Student: The target is an MmcQ-like protein from Gammaproteobacteria: MNYQEAHQYLNEKPETREDFPFGKDVSVMKIKGKMFATLAQPKDGEPATMNLKCDPQEAIMLRDVFESVIPGYHMNKQHWNTVILDGTVPSGEIERMVDMSYGLVVKGLKVSLRKALETSHGQDAIYGALPTHENA

The starting antibody Fv has a heavy chain (HC) and a light chain (LC), each numbered sequentially: VH: EVQLVESGGGLVQPGGSLRLSCAASGFTFRKYDMNWVRQAPGKGLEWVSWINLRGDRTYYADSVKGRFTISRDNAKNSLSLQMNSLRDEDTAVYYCARKNYGFLGGGMDVWGQGTTVTVSS VL: DIQMTQSPSSVSASVGDRVTITCRASQGIGNRLAWYQQKPGKAPKFLIYAASRLKSGVPSRFSGSGSGTDFTLTISSLQPEDFATYYCLQFGPNSSTFGGGTKVEIK

Backbone model:
């Protein structure tokens, strides 16, 4: 997955808003004002990078398996990963990581906002496929 | 409602070929990696092959590498296993299995009922 | 390749007994281990993921523990419906390995 594919996938999440609080080189993807991802453009021969929210145990497992999944850059390292978009992490894993980040952030919204999103878009569109981790 | 249904099993002679199919329903098939798992009569489970959600990456157990080919058609919600140069030890029930969505919950969460392949002289 | 050594191969037990089944990985796998139950003529049923987490709908008498190389499935009080064969599975991003299985039989 390259920068353009990642940017498209992020913007396909329901009611996503893109913001540029750090300049045009870094997209901050928000749902109801809450960040669920960042996407940095490739620069100086370096690949694009993406920050995603993750369950802490899932984050450790992903870092163990994928060299290009590292502790969140400028983020809480227990709850955020950085994904280097160098082609070594399969696109399907990246899409699932985006889906989980979005779903985790929506779960943390005010109940009225969360329920409005769920009603407008359905559980599958908001939370991805059935969660693999069923305790909240 | 979430279902996997295998087909294409049968009797075949050693050195022969067979193509298994798996029809998926009740979930967004193109979002999931898929597996084939087999079980010889009276024996344990053996992982056979994996294919990613796009179908552009595959992996095989050493026992079948070079003889079996996994493929998928996301437009038809189908998974396939082409089996060539079949041997007696390939006799088994073959299961189609869906990889669990998240990495934390890894493993195979949905299984078909299986289709039987018998390789005998 | 990661090899999974599952023991014992079979257990004879009575209803109400505590049953313990072990799996050992040939190298460290963190908590990338699942447990399955299989009854004759049926597909395997997913019981436990991430070594210790119960799948929804699985009775609380089942528990999993361990990390790294050594893993245990425990049935705290065996019920008639628990007579089955149990398998561990290690998983990676693109491949998996089952243990040899443990048949739990009525004594």
């Amino acid at each position: 997955m390259n920068y353009q594919e990642a940017h498209q996938y992020l913007n396909e999440k329901p009611e996503t808003r893109e913001d540029f609080p750090f300049g045009k080189d870094v997209s901050v993807m928000k749902i109801k004002g809450k960040m669920f991802a960042t996407l940095a453009q490739p620069k100086d021969g370096e690949p694009a990078t993406m920050n995603l929210k993750c369950d802490p145990q899932e984050a450790i497992m992903l870092r163990d398996v994928f060299e290009s999944v590292i502790p969140g850059y400028h983020m809480n390292k227990q709850h955020w990963n950085t994904v280097i978009l160098d082609g070594t992490v399969p696109s399907g894993e990246i899409e699932r990581m985006v889906d989980m980040s979005y779903g985790l952030v929506v779960k943390g919204l005010k109940v009225s906002l969360r329920k409005a999103l769920e009603t407008s878009h359905g559980q599958d569109a908001i939370y991805g496929a059935l969660p693999t981790h069923e305790n909240a | 409602e979430v279902q996997l249904v295998e087909s294409g099993g049968g009797l075949v002679q050693p050195g022969g070929s067979l193509r298994l199919s798996c029809a998926a329903s009740g979930f967004t098939f193109r979002k999931y990696d898929m597996n084939w798992v087999r079980q010889a009569p009276g024996k344990g489970l053996e992982w056979v092959s994996w294919i990613n959600l796009r179908g552009d990456r595959t992996y095989y157990a050493d026992s079948v590498k070079g003889r079996f080919t996994i493929s998928r058609d996301n437009a038809k919600n189908s998974l396939s296993l082409q089996m060539n140069s079949l041997r007696d030890e390939d006799t088994a029930v073959y299961y189609c299995a869906r990889k669990n969505y998240g990495f934390l919950g890894g493993g195979m969460d949905v299984w078909g009922q299986g289709t039987t392949v018998t390789v005998s002289s | 390749d990661i090899q999974m050594t599952q023991s014992p191969s079979s257990v004879s037990a009575s209803v109400g007994d505590r049953v313990t089944i072990t799996c050992r990985a040939s190298q460290g796998i963190g908590n990338r281990l699942a447990w399955y139950q299989q009854k004759p003529g049926k597909a395997p049923k997913f019981l436990i993921y991430a070594a210790s987490r119960l799948k929804s709908g699985v009775p609380s008498r089942f528990s999993g523990s361990g990390s790294g190389t050594d893993f245990t499935l425990t049935i705290s009080s065996l019920q008639p419906e628990d007579f089955a064969t149990y398998y561990c599975l290690q998983f990676g991003p693109n491949s998996s390995t089952f243990g040899g299985g443990t048949k739990v039989e009525i004594k």

Tutor: Every structure and outcome here is a computer prediction, with no lab measurement behind it.

Student: Would HC Lys99Ile + HC Phe103Tyr + LC Asn31Ile + LC Lys55Gln make a stronger or a weaker candidate?

Tutor: Weaker, by prediction. Neither the start nor this variant can be placed reliably on the target, so contacts cannot explain why.

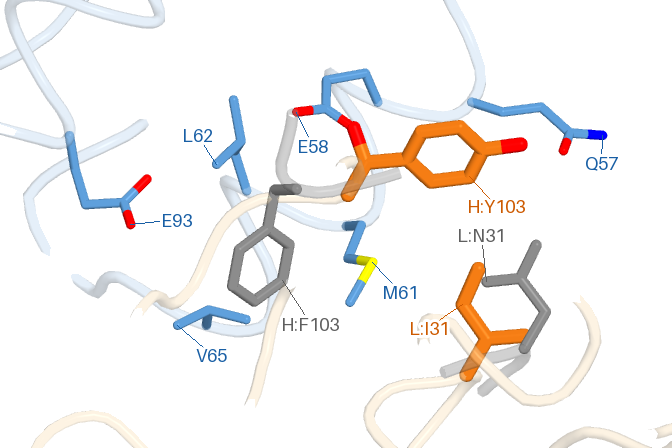
HC Phe103Tyr + LC Asn31Ile near target Gln57, Glu58, Met61 and Val65, with old side chains gray, new ones orange and target residues blue. In every panel, a dashed line is a polar contact in that particular model; a bond that most other predictions lack is treated as absent in the text.

Student: Does HC Leu104Tyr help or hurt?

Tutor: It is predicted to hurt. A bulky ring may suit this CDR-H3 position poorly, but the binding geometry is uncertain with either residue.

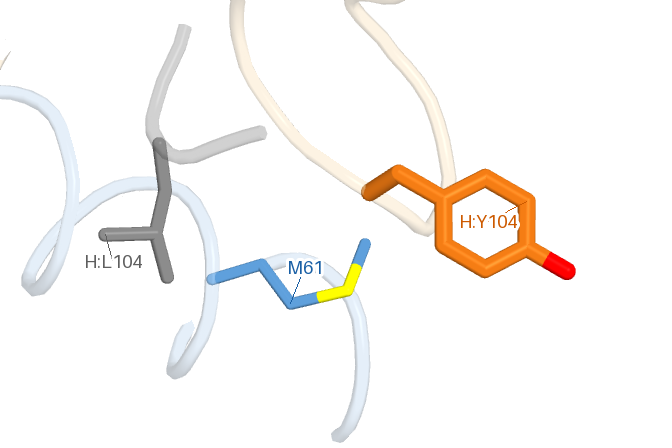
HC Leu104Tyr near target Met61, with the old binder laid onto the new pose.

Student: If LC Gly30Ser were the only difference, would binding remain the same?

Tutor: No, predicted binding increases, and this becomes the working design. The binder now has a credible placement, with LC Ser30 in CDR-L1 resting against Asp64 on a target helix. Serine is less flexible than glycine, so it may also steady the loop.

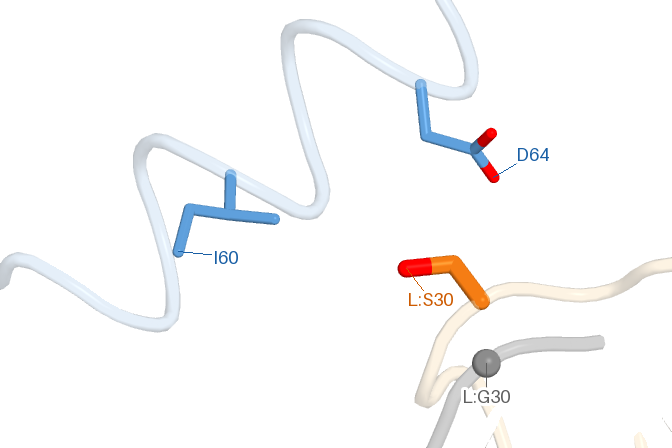
LC Gly30Ser beside target Ile60 and Asp64.

Student: Would HC Tyr101Ile hurt the binder's grip?

Tutor: Yes, it is expected to weaken binding. This CDR-H3 tyrosine lies against target Arg96, Met100 and Ala129 and hydrogen-bonds to target Asp99. Isoleucine has neither the flat ring nor the hydroxyl, which may be why the placement becomes uncertain.

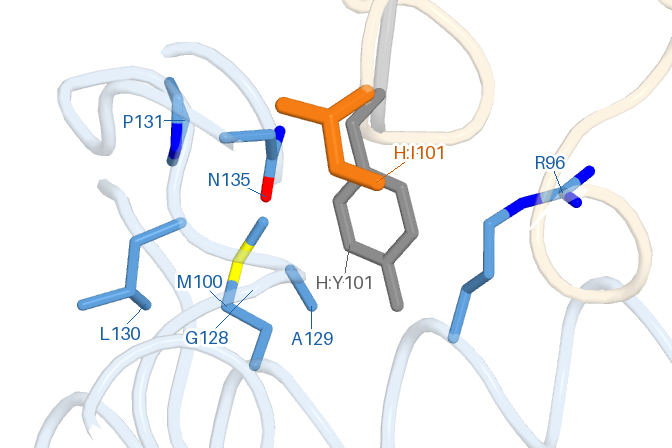
HC Tyr101Ile among target Arg96, Met100 and Ala129.

Student: Is HC Gly102Asn a stronger or a weaker candidate?

Tutor: Far weaker, the prediction says. The glycine only grazes target Glu58, and with asparagine no dependable complex emerges. The loop probably needs glycine's small size or backbone freedom.

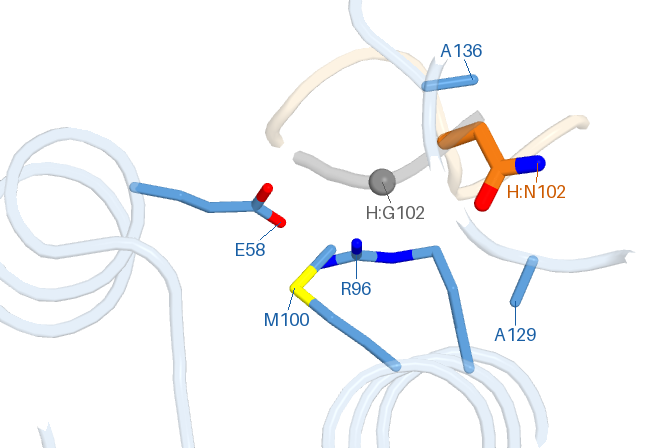
HC Gly102Asn near target Glu58, Met100 and Ala129.

Student: Does HC Leu104His help or hurt?

Tutor: It hurts predicted binding. Leucine nestles against target Asp55 and Glu58, while its backbone hydrogen-bonds to that glutamate. The more polar histidine keeps the bond but loses the packing, suggesting that the side chain's fit matters too.

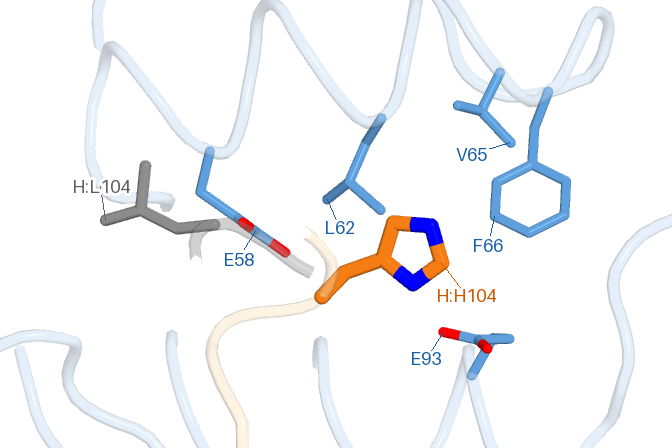
HC Leu104His near target Glu58, Leu62 and Val65, with the old binder laid onto the new pose.

Student: With HC Arg54Tyr + HC Leu104Ile + LC Arg53Tyr + LC Ser95Pro, would binding stay the same?

Tutor: No, computed binding falls sharply. In the working design, HC Arg54 in CDR-H2 forms a salt bridge with target Glu95, LC Arg53 in CDR-L2 hydrogen-bonds to target Gln57, and HC Leu104 meets target Asp55 and Glu58. LC Ser95 has no consistent partner. Removing two positive charges near an acidic surface could be costly, but the variant has no trustworthy placement and no swap can be blamed alone.

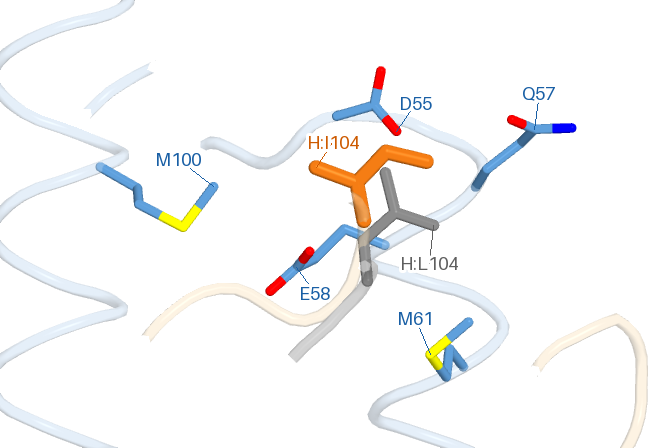
HC Leu104Ile near target Asp55, Glu58 and Met61, with the variant laid onto the earlier pose.

Student: Would HC Phe103Tyr + LC Asn31Ile + LC Arg53Lys + LC Pro93Lys hurt the grip?

Tutor: Yes, modelled binding is far weaker. Beforehand, HC Phe103 covers target Met61, Leu62 and Val65, and LC Pro93 in CDR-L3 leans on that same valine. LC Asn31 brushes target Gln57 and Met61, and LC Arg53 bonds to the glutamine. The new contacts cannot be assigned reliably. Added polarity may suit the hydrophobic patch badly, though this step doesn't separate the swaps.

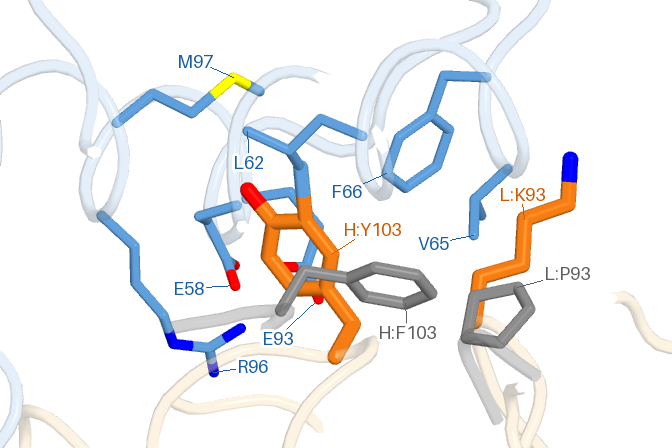
HC Phe103Tyr + LC Pro93Lys near target Leu62, Val65 and Phe66.

Student: Would HC Asp33Asn + HC Leu53Asp + HC Phe103Leu + LC Asn31Ile be stronger or weaker?

Tutor: Stronger, as modelled, so all four swaps enter the working design. HC Asp33 in CDR-H1 forms a salt bridge with target Arg96 but sits near the like-charged target Glu93. Neutral asparagine removes that repulsion and only skims both. HC Asp53 takes over the bridge, replacing leucine's contact with target Gly92, although it lies near another negative charge, target Glu95.

HC Leu103 settles against target Val65 and Phe66, without phenylalanine's backbone bond to target Glu58, and LC Ile31 presses on target Gln57 and Met61. Elsewhere, HC Leu104 trades packing against target Glu58 for Leu62, and HC Arg57 leaves target Pro90. Relocating the negative charge is a plausible benefit, but it isn't tested alone.

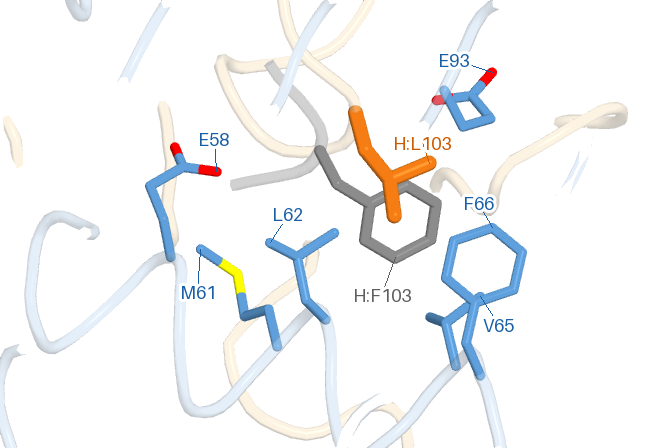
HC Phe103Leu among target Met61, Leu62, Val65 and Phe66.

Student: Does HC Tyr101Phe help or hurt?

Tutor: It hurts badly in the prediction. Tyrosine lies against target Arg96, Asp99 and Ala129, hydrogen-bonding to the aspartate. Phenylalanine lacks only the hydroxyl, yet the binder loses its clear placement, so that bond is probably an anchor.

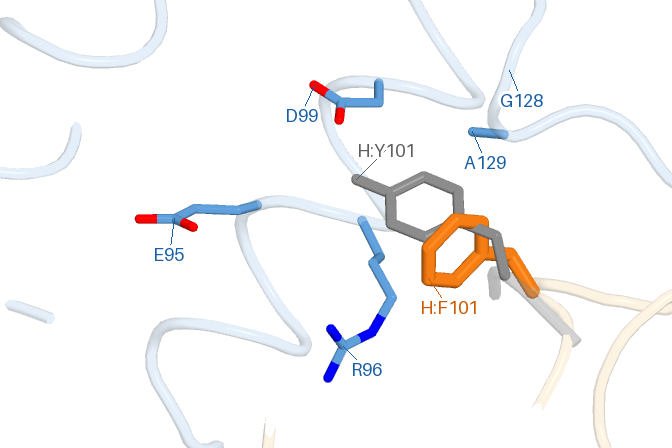
HC Tyr101Phe near target Arg96, Asp99 and Ala129, with the variant laid onto the earlier pose.

Student: If LC Ile31Asn alone restored the starting residue, would binding remain the same?

Tutor: No, it is predicted to increase, and the working design takes asparagine back. Isoleucine contacts target Gln57 and Met61, whereas asparagine keeps only the methionine, so contacts don't explain the gain. It does suggest that the earlier four-swap improvement comes from among its HC swaps.

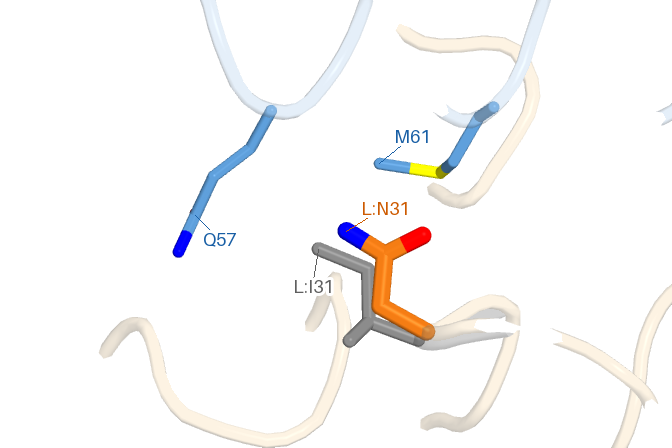
LC Ile31Asn beside target Gln57 and Met61.

Student: Would LC Ser30Arg hurt the grip?

Tutor: Yes, expected binding drops steeply. Serine sits against target Asp64, so a positive charge might look attractive, yet arginine leaves no convincing complex. Since serine also beats glycine, this spot seems to favor having a side chain, but a small one.

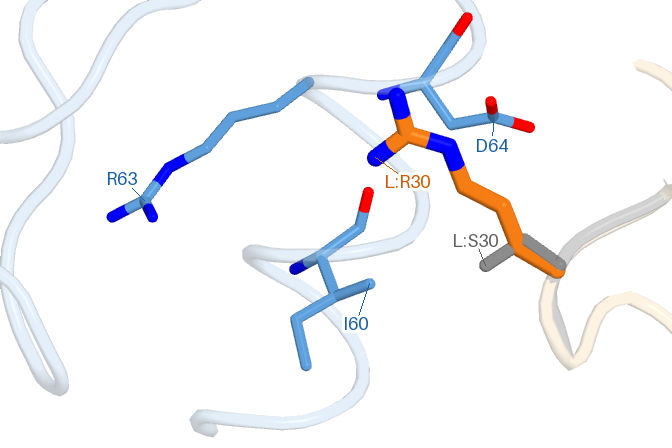
LC Ser30Arg near target Ile60, Arg63 and Asp64, with the variant laid onto the earlier pose.

Student: Is HC Asn33Ala + HC Leu103Lys + LC Asn31Ile + LC Arg53Tyr stronger or weaker?

Tutor: Far weaker, as computed. In the working design, HC Asn33 now hydrogen-bonds to target Glu93, HC Leu103 touches target Glu58 and Pro131, and LC Asn31 meets target Met61. LC Arg53 forms a salt bridge with target Asp55 and a hydrogen bond with target Gln57. Alanine cannot supply asparagine's bond, nor tyrosine arginine's charge, but with the variant's placement unresolved, the cause stays open.

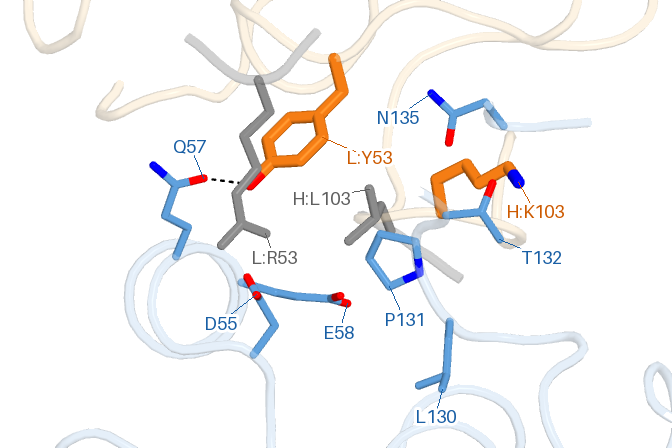
HC Leu103Lys + LC Arg53Tyr near target Asp55, Gln57, Glu58 and Pro131.

Student: Does HC Arg54Tyr + HC Leu103Phe + HC Gly105Asp + LC Ser56Ile help or hurt?

Tutor: Neither. Predicted binding is about equal, so the working design stays. HC Tyr54 exchanges the salt bridge to target Glu95 for a hydrogen bond and loses target Ser91. HC Phe103 leaves target Pro131 and spreads over Glu58, Met61, Leu62 and Val65. HC Asp105 reaches target Pro131, and LC Ile56 reaches target Thr132 and His133, both replacing residues with only faint contacts. Gains and losses may cancel, so more contact need not mean a better design.

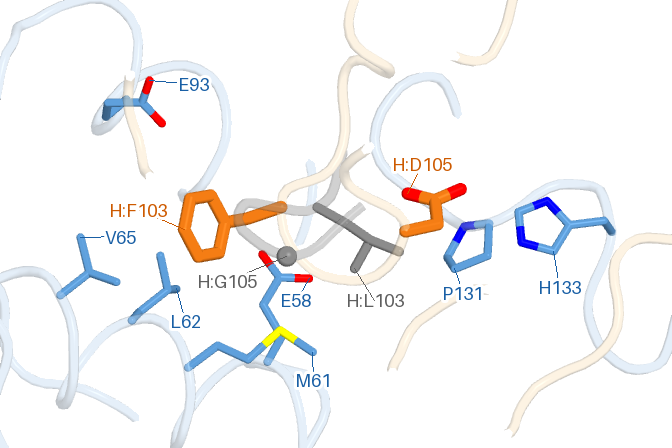
HC Leu103Phe + HC Gly105Asp near target Glu58, Met61, Val65 and Pro131.

Student: With only HC Leu103Ile, would binding remain the same?

Tutor: No, predicted binding decreases greatly. Leucine rests on target Glu58 and Pro131, while the isoleucine variant finds no secure placement. Isoleucine branches right beside the backbone, unlike leucine or phenylalanine, and may distort the loop.

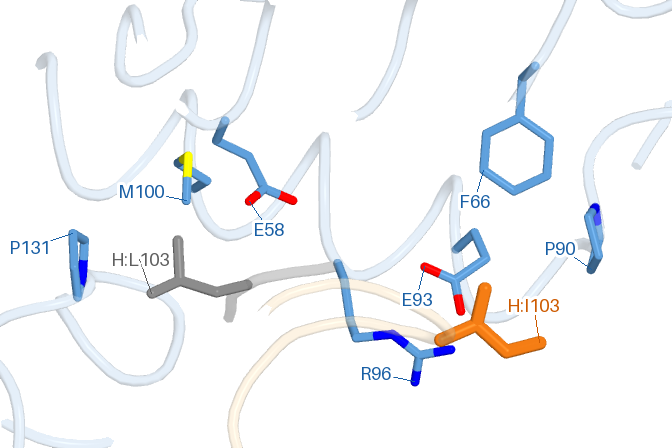
HC Leu103Ile near target Glu58 and Pro131, with the variant laid onto the earlier pose.

Student: Would HC Gly102Ala hurt the grip?

Tutor: Yes, severely, according to the prediction. Glycine lightly touches target Glu58, Met100 and Ala129, and one added methyl leaves the complex ill-defined. As with asparagine, this suggests tight space or a backbone shape that requires glycine.

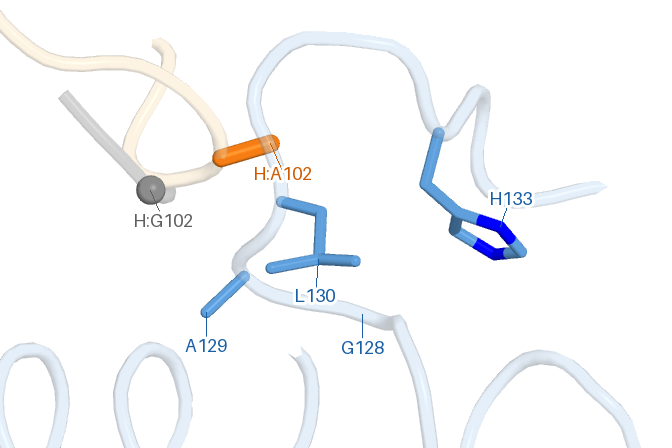
HC Gly102Ala near target Gly128 and Ala129, with the variant laid onto the earlier pose.

Student: Which design comes out best overall?

Tutor: The one carrying HC Asp33Asn + HC Leu53Asp + HC Phe103Leu + LC Gly30Ser. It is predicted to bind far better than the start, with moderate confidence in its interface: VH: EVQLVESGGGLVQPGGSLRLSCAASGFTFRKYNMNWVRQAPGKGLEWVSWINDRGDRTYYADSVKGRFTISRDNAKNSLSLQMNSLRDEDTAVYYCARKNYGLLGGGMDVWGQGTTVTVSS VL: DIQMTQSPSSVSASVGDRVTITCRASQGISNRLAWYQQKPGKAPKFLIYAASRLKSGVPSRFSGSGSGTDFTLTISSLQPEDFATYYCLQFGPNSSTFGGGTKVEIK

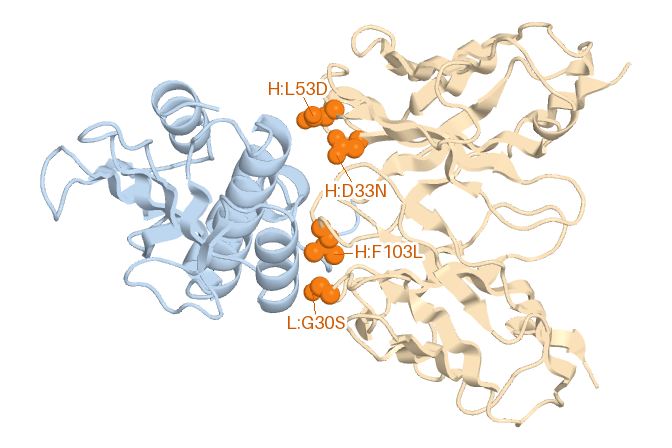
The whole final complex, with the target pale blue, the binder pale orange and side chains that differ from the start as orange spheres.

Student: What does this target want from a binder?

Tutor: In CDR-H3, the predictions favor HC Tyr101 with its hydroxyl bonded to target Asp99, then HC Gly102, Leu103 and Leu104. In the best design, HC Leu104 covers target Met61, Leu62 and Val65 and bonds through its backbone to target Glu58. They also favor small, polar LC Ser30 and Asn31 against target Asp64 and Met61.

Around these, the modelled charges pair up: HC Asp53 with target Arg96, HC Arg54 with target Glu95, LC Arg32 with target Asp64, and LC Arg53 with target Asp55. Neutral HC Asn33 bonds to target Glu93. No single swap tests these pairings, so their individual worth is less certain.

The predictions argue against dropping the HC Tyr101 hydroxyl, enlarging HC Gly102, or placing isoleucine at HC 103 or LC 31, histidine or tyrosine at HC 104, or arginine at LC 30.